Target, a Cupin 2 conserved barrel domain-containing protein from bacteria: MNRVNRRSALAFVLTSAAASPAFLLPTAAAAERYRVDEGTQLAPGVRRVELSKRPSEIPAYATVSMVDLVFQPKSKFANPAMASDMVCHCLEGELAIDKGPGMQFVAKPGDVWTCKKGMPETTENRGSTVAIMRIALLLA

Starting design, a 63-residue minibinder: VRKPTASEIIEMKQKAMGLDLEEFFEFLELSLEAIYSGKYTEFSEEELKQMEELYEEVKKQLQ

The predicted pose of the binder on its target:
């Protein structure tokens, strides 16, 4: 029976790949939500991927647009002023969020926060895997 | 090979951010206000000068 040997070989490959950064199977599997060239570059290592856009039934906003910001390891996006109100959440990885003095936190998968139009926010992926922020842009 | 023009940079940033020209102008206004008021301090002198140049060019294009 070679199934045990193939499973052992796969476990060995994963163990060997764990000692070799960047191309390990767990890292590759987690990073493959988007192709590396998918979307548009906002900053070095940070891409914006457009998901969906619809009219809003909420009177304060005419449109809702959904996007993903994809952060390569060690990448950073510094936004001096947000172009719209936003509901943001951490989809994958961890993101260091800096909204100004006394307003810093680390977002983990499932965390949600808001971003106000005109306010600054710097987002950094300090980790070793791809991180993704999913954003509902609330457009007037 | 060559440095992009202000107009080319505007197009690239509009596309990257998903903003039309009026929205991008507002973003530049809000960004400069955040910088001048000290609300945002994570910038270089070169970045500020570039942002000011883009602001003036977009203002001209919207006339």
């Amino acid at each position: 029976m070679n199934r045990v040997n193939r499973r052992s070989a796969l476990a060995f490959v994963l163990t060997s790949a764990a000692a070799s950064p960047a191309f390990l199977l767990p890292t590759a599997a987690a990073a493959e939500r988007y192709r590396v060239d998918e979307g548009t570059q906002l900053a070095p290592g940070v891409r914006r991927v457009e998901l969906s856009k619809r009219p809003s039934e909420i009177p304060a906003y005419a449109t809702v647009s959904m996007v993903d910001l994809v952060f390569q390891p060690k990448s950073k996006f510094a936004n001096p002023a947000m172009a719209s109100d936003m509901v943001c959440h951490c989809l994958e990885g961890e993101l260091a969020i800096d909204k100004g003095p006394g307003m810093q936190f680390v977002a983990k998968p499932g965390d949600v926060w808001t971003c106000k139009k005109g306010m600054p926010e710097t987002t950094e992926n300090r980790g070793s895997t791809v991180a993704i922020m999913r954003i509902a842009l609330l457009l007037a | 090979v060559r440095k992009p023009t202000a107009s080319e940079i505007i197009e690239m940033k509009q596309k990257a951010m998903g903003l039309d020209l009026e929205e991008f102008f507002e973003f530049l206004e809000l960004s400069l206000e955040a910088i001048y008021s000290g609300k945002y301090t994570e910038f270089s002198e070169e970045e500020l000068k570039q942002m000011e140049e883009l602001y003036e060019e977009v203002k001209k294009q919207l006339q």

The site includes the target's Ala78 to Ala83 segment and Lys117 to Pro120 loop, with strand residues such as Thr40, Arg48, Lys76 and Thr122. All structures and binding effects here are computed, not measured. Each candidate is made from the reference, the best design so far, and compared with it.

The way I see it, Leu30 to Trp is a large predicted loss for binding. In binder helix 2, leucine rests against target Lys117 and Gly118. With tryptophan, no reliable complex emerges, perhaps because the indole is too bulky to lie against that loop.

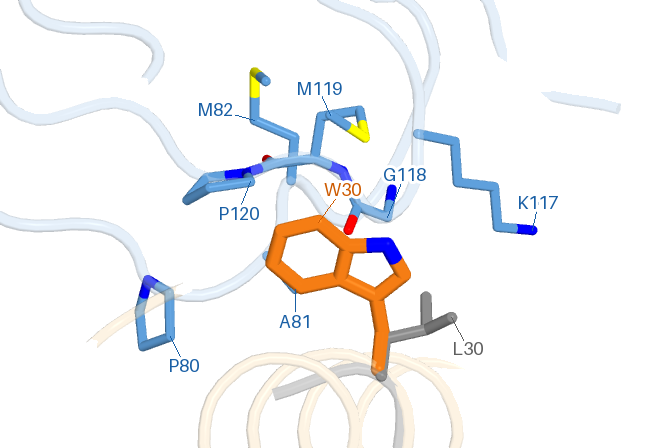
Leu30 (gray) to Trp (orange), overlaid on the reference pose, with target residues including Lys117 and Gly118 in blue. Dashes in these pictures mark polar contacts in a single prediction; only those that persist from model to model count as bonds in the text.

When Ser31 to Glu enters the reference, predicted binding is greatly weakened. This helix 2 serine sits against target Pro80, where a long, charged side chain probably cannot fit. The candidate's placement is uncertain.

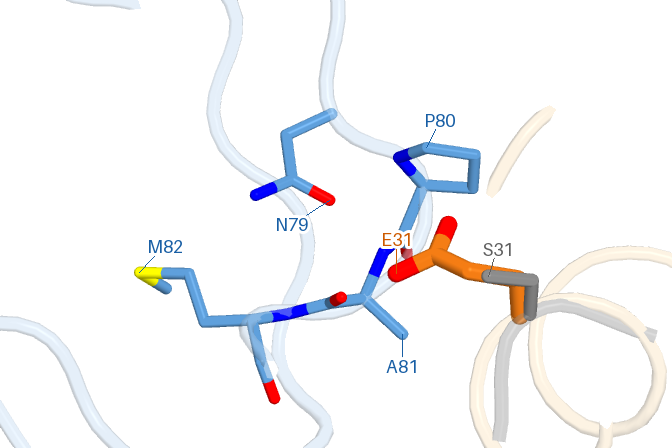
Ser31 to Glu, overlaid on the reference pose near target Pro80 and Ala81.

The Tyr40 to Phe mutation seems to help predicted binding greatly. This binder loop residue keeps target Asn79, Pro80 and Pro120 and adds Ala78, while binder Ile35 reaches Pro80 and binder Glu42 reaches Ala78. Shedding the hydroxyl may let the ring settle onto this largely nonpolar patch. Phe40 is carried forward.

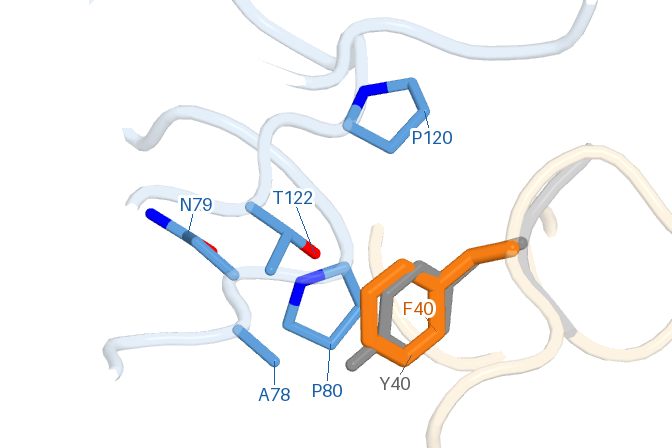
Tyr40 to Phe, with target Ala78, Asn79, Pro80 and Pro120.

The binder bearing Lys39 to Glu is predicted to stick far worse than the reference. The loop lysine only grazes target Met119 and Pro120, yet the mutant cannot be placed reliably. Charge reversal may matter, but these light contacts do not explain the loss.

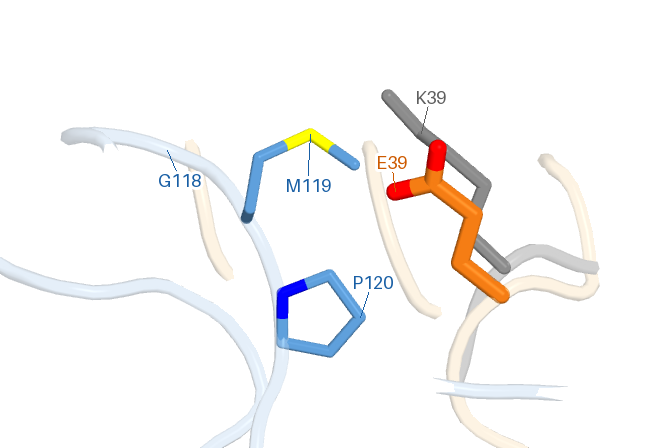
Lys39 to Glu, overlaid on the reference pose near target Met119 and Pro120.

With Phe40 to Val, binding is expected to fall sharply. The ring spans target Pro80 and Pro120, a reach that valine probably lacks, and no convincing bound arrangement remains.

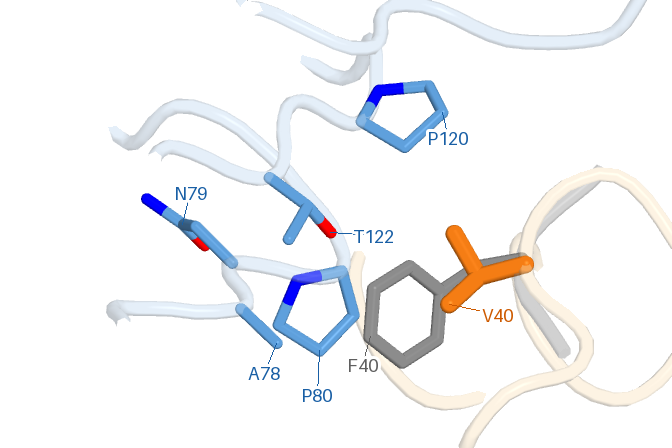
Phe40 to Val, overlaid on the reference pose near target Pro80 and Pro120.

I read Ala34 to Ser as a predicted gain. The helix 2 alanine only brushes target Pro80, whereas serine hydrogen bonds to that proline's backbone. The hydroxyl appears to supply a polar partner with little added bulk. Ser34 joins Phe40 in the reference.

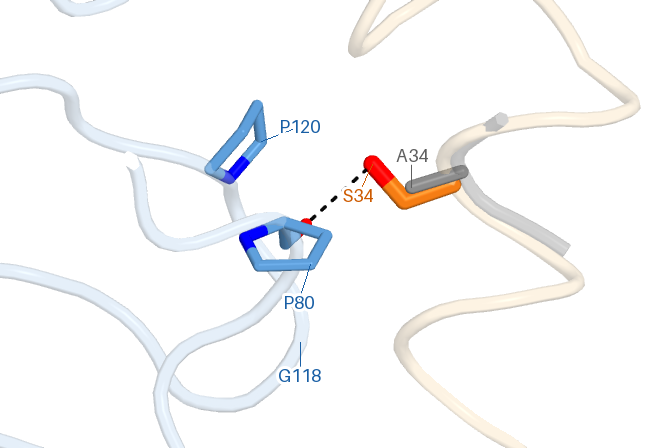
Ala34 to Ser, with target Pro80, Gly118 and Pro120.

When Phe40 to Ile is introduced, modelled binding is much weaker, with no dependable docking. Isoleucine is hydrophobic too, so the flat ring's fit against the target prolines seems to matter beyond greasiness alone.

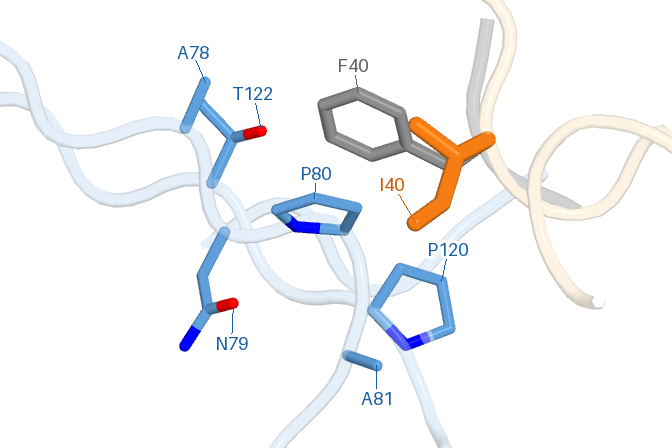
Phe40 to Ile, overlaid on the reference pose near target Pro80 and Pro120.

Changing Phe40 to Arg seems to hurt predicted binding badly. Arginine has length, but brings a flexible, charged group to the nonpolar target patch the ring covers, which may be why no trustworthy complex forms.

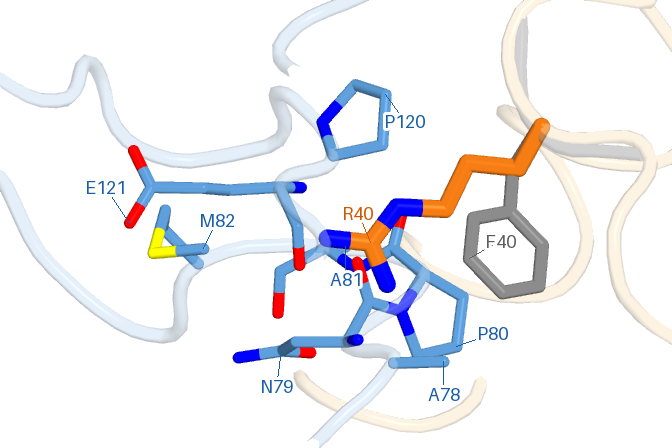
Phe40 to Arg, overlaid on the reference pose near target Pro80, Pro120 and Glu121.

The binder carrying Glu42 to Gln is predicted to hold far less well than the reference. The loop glutamate forms a salt bridge with target Lys76 and a hydrogen bond to Thr122, though it lies near the target's like-charged Asp98. Neutral glutamine cannot keep the salt bridge, which may contribute to the uncertain placement in this background.

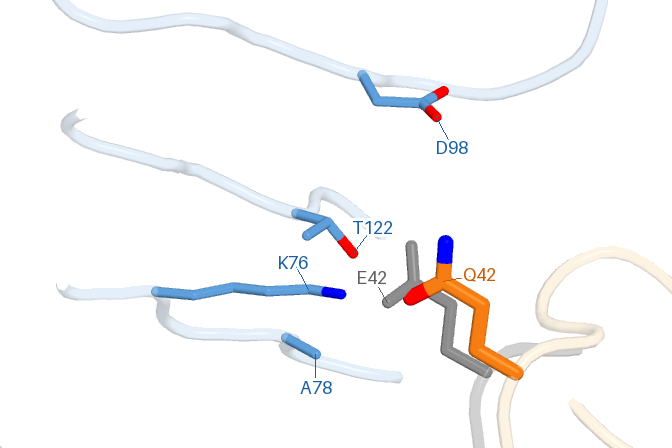
Glu42 to Gln, overlaid on the reference pose near target Lys76, Asp98 and Thr122.

Once Phe43 to Ile is made, binding is expected to stay about level. This loop position loses its contact with target Pro80, and binder Glu42 stops packing against target Thr122, apparently at little cost. The reference keeps Phe43.

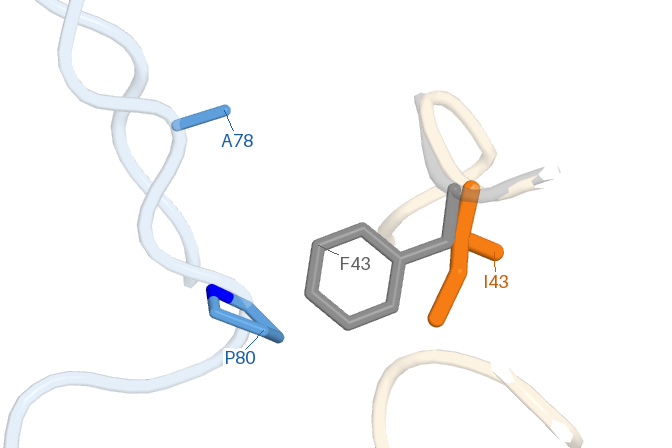
Phe43 to Ile, with target Ala78 and Pro80.

As I see it, Phe27 to Tyr is a gain for predicted binding. The helix 2 phenylalanine merely skims target Asn79, Pro80 and Ala81. Tyrosine hydrogen bonds to Asn79 and leans on target Ala83, so its hydroxyl plausibly anchors a loosely engaged ring. Tyr27 is carried forward.

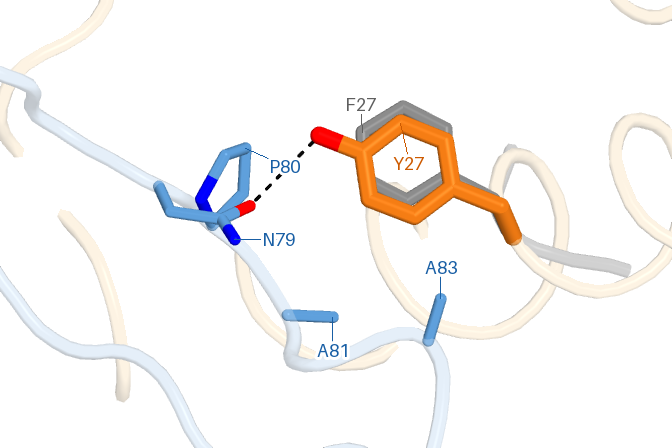
Phe27 to Tyr, with target Asn79 and Ala83.

When Phe40 to Asp goes into the reference, computed binding is severely weakened. Aspartate still touches target Pro80 and Pro120 but gives up Ala78 and Asn79. Binder Leu19 also loses target Ala83, and binder Glu42 loses target Thr122, suggesting that a short, charged group here loosens the wider interface.

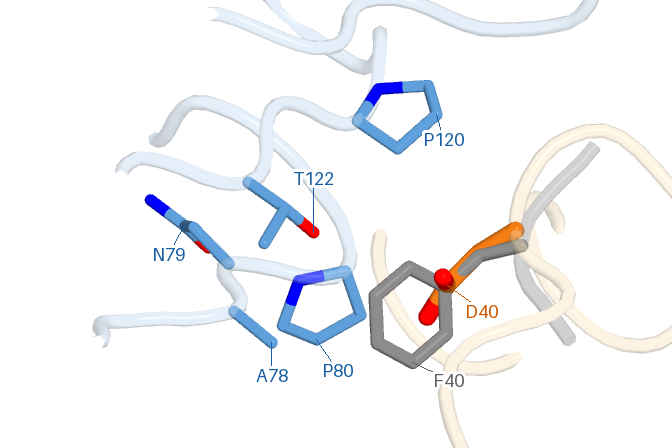
Phe40 to Asp, with target Ala78, Asn79, Pro80 and Pro120.

The Lys15 to Glu mutation seems to do essentially nothing to predicted binding. Either side chain on helix 1 makes only glancing contact with target Thr40, which probably explains the indifference to charge. Lys15 stays.

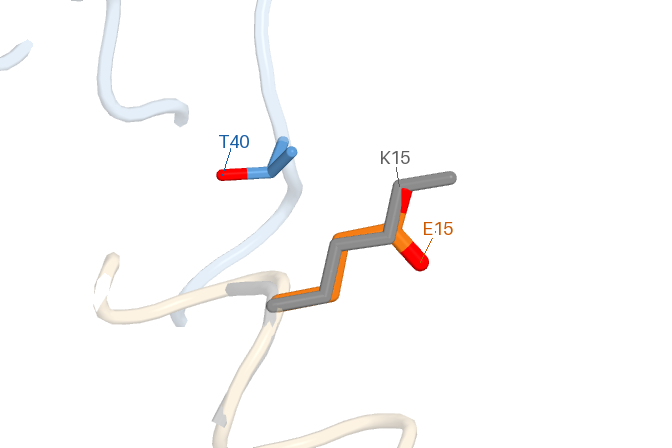
Lys15 to Glu, with target Thr40.

The binder bearing Ser31 to Ile is modelled to stick far worse than the reference. Isoleucine still meets target Pro80, but binder Ile35 comes off that proline and binder Leu19 comes off target Ala83. As with glutamate, I suspect that a larger residue here wedges the surfaces apart.

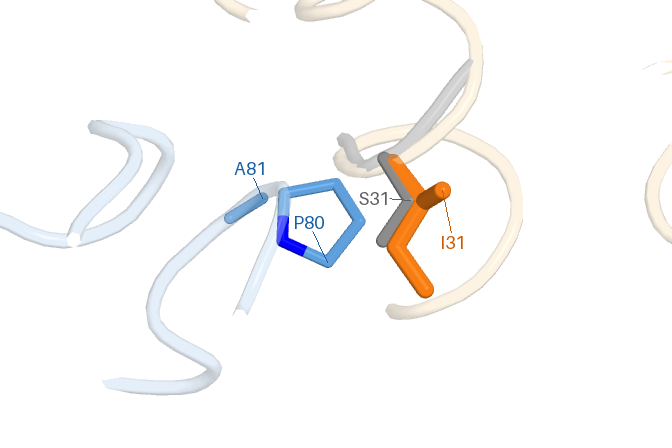
Ser31 to Ile, with target Pro80 and Ala81.

With Phe43 to Asn, binding is expected to remain close to the reference. Asparagine, like isoleucine, makes no lasting target contact, so the ring's contact with target Pro80 looks dispensable. The mutation is not kept.

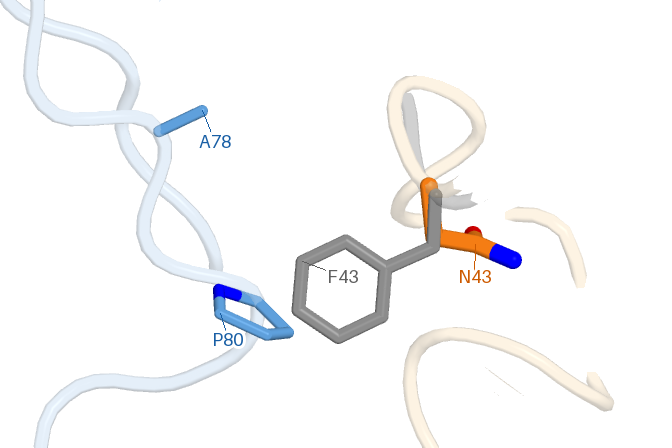
Phe43 to Asn, with target Ala78 and Pro80.

I take Ala16 to His as a predicted loss. This helix 1 position keeps its backbone hydrogen bond to target Thr40, while histidine adds packing there and a hydrogen bond to the backbone of target Gln41. The added contacts do not explain the decline.

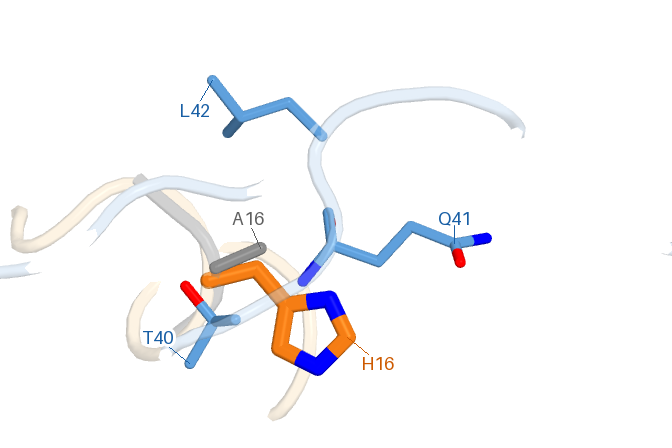
Ala16 to His, with target Thr40, Gln41 and Leu42.

When Glu42 to Gln is introduced into the present reference, predicted binding is essentially unchanged. Glutamine holds on to target Thr122, loses Ala78 and the Lys76 salt bridge, and removes the like-charge pairing with Asp98. Only binder Tyr27 distinguishes this candidate from the earlier Gln42 one, so its anchoring may make the salt bridge less necessary. Glu42 stays.

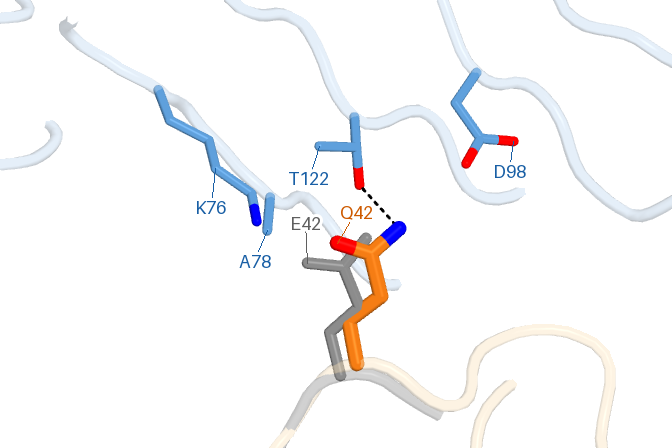
Glu42 to Gln, with target Lys76, Ala78, Asp98 and Thr122.

The Gly18 to Glu mutation seems to hurt predicted binding greatly. The loop glycine hardly reaches target Arg48 and Glu50. Glutamate presses against both, forming a salt bridge with Arg48 but approaching Glu50's negative charge. Binder Lys39 also loses target Met119, and binder Glu42 its hydrogen bond to target Thr122. Repulsion and lost glycine flexibility may outweigh the new bridge.

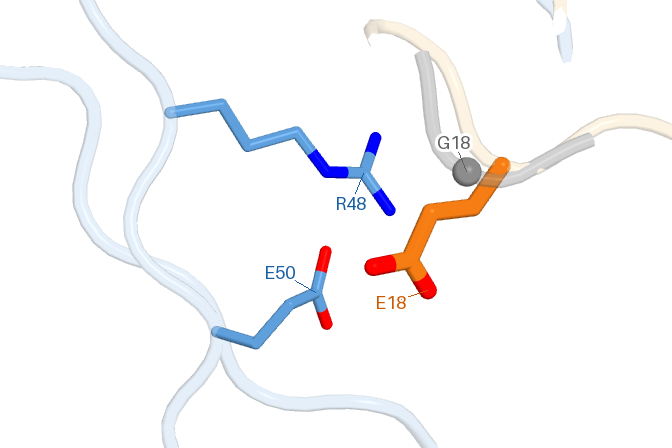
Gly18 to Glu, with target Arg48 and Glu50.

The best design combines Tyr40 to Phe, Ala34 to Ser and Phe27 to Tyr. It is predicted to bind far better than the start, with a confidently modelled interface.

Final sequence: VRKPTASEIIEMKQKAMGLDLEEFFEYLELSLESIYSGKFTEFSEEELKQMEELYEEVKKQLQ

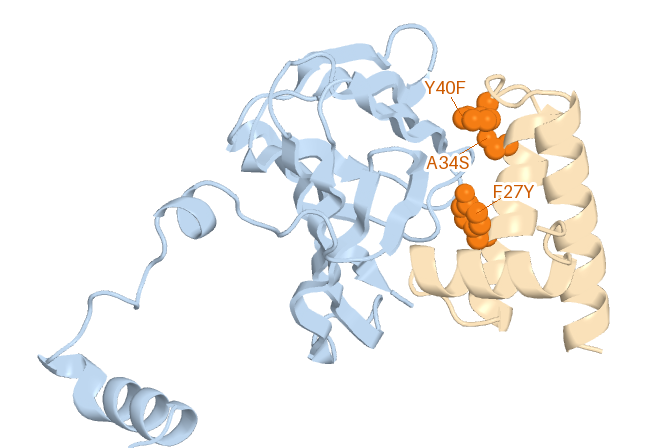
The whole final complex, with the target pale blue, the binder pale orange and side chains that differ from the start as orange spheres.

The predictions favor a binder whose helix 2 and following loop fit closely around target Pro80 and Pro120. Binder position 40 does best with phenylalanine, well ahead of tyrosine and the branched or charged residues tried. Hydroxyls help where they find a partner: Ser34 with the target's Pro80 backbone, and Tyr27 with target Asn79.

Elsewhere on the binder, they favor small residues at Ser31, Ala16 and Gly18, leucine over tryptophan at 30, and lysine over glutamate at 39. Glutamate is the safer choice at 42, opposite target Lys76, although its value depends on the background. Positions 15 and 43 tolerate the mutations tried. The main things to avoid are extra bulk where the surfaces already meet and charge against the target prolines, and added contacts alone do not guarantee better predicted binding.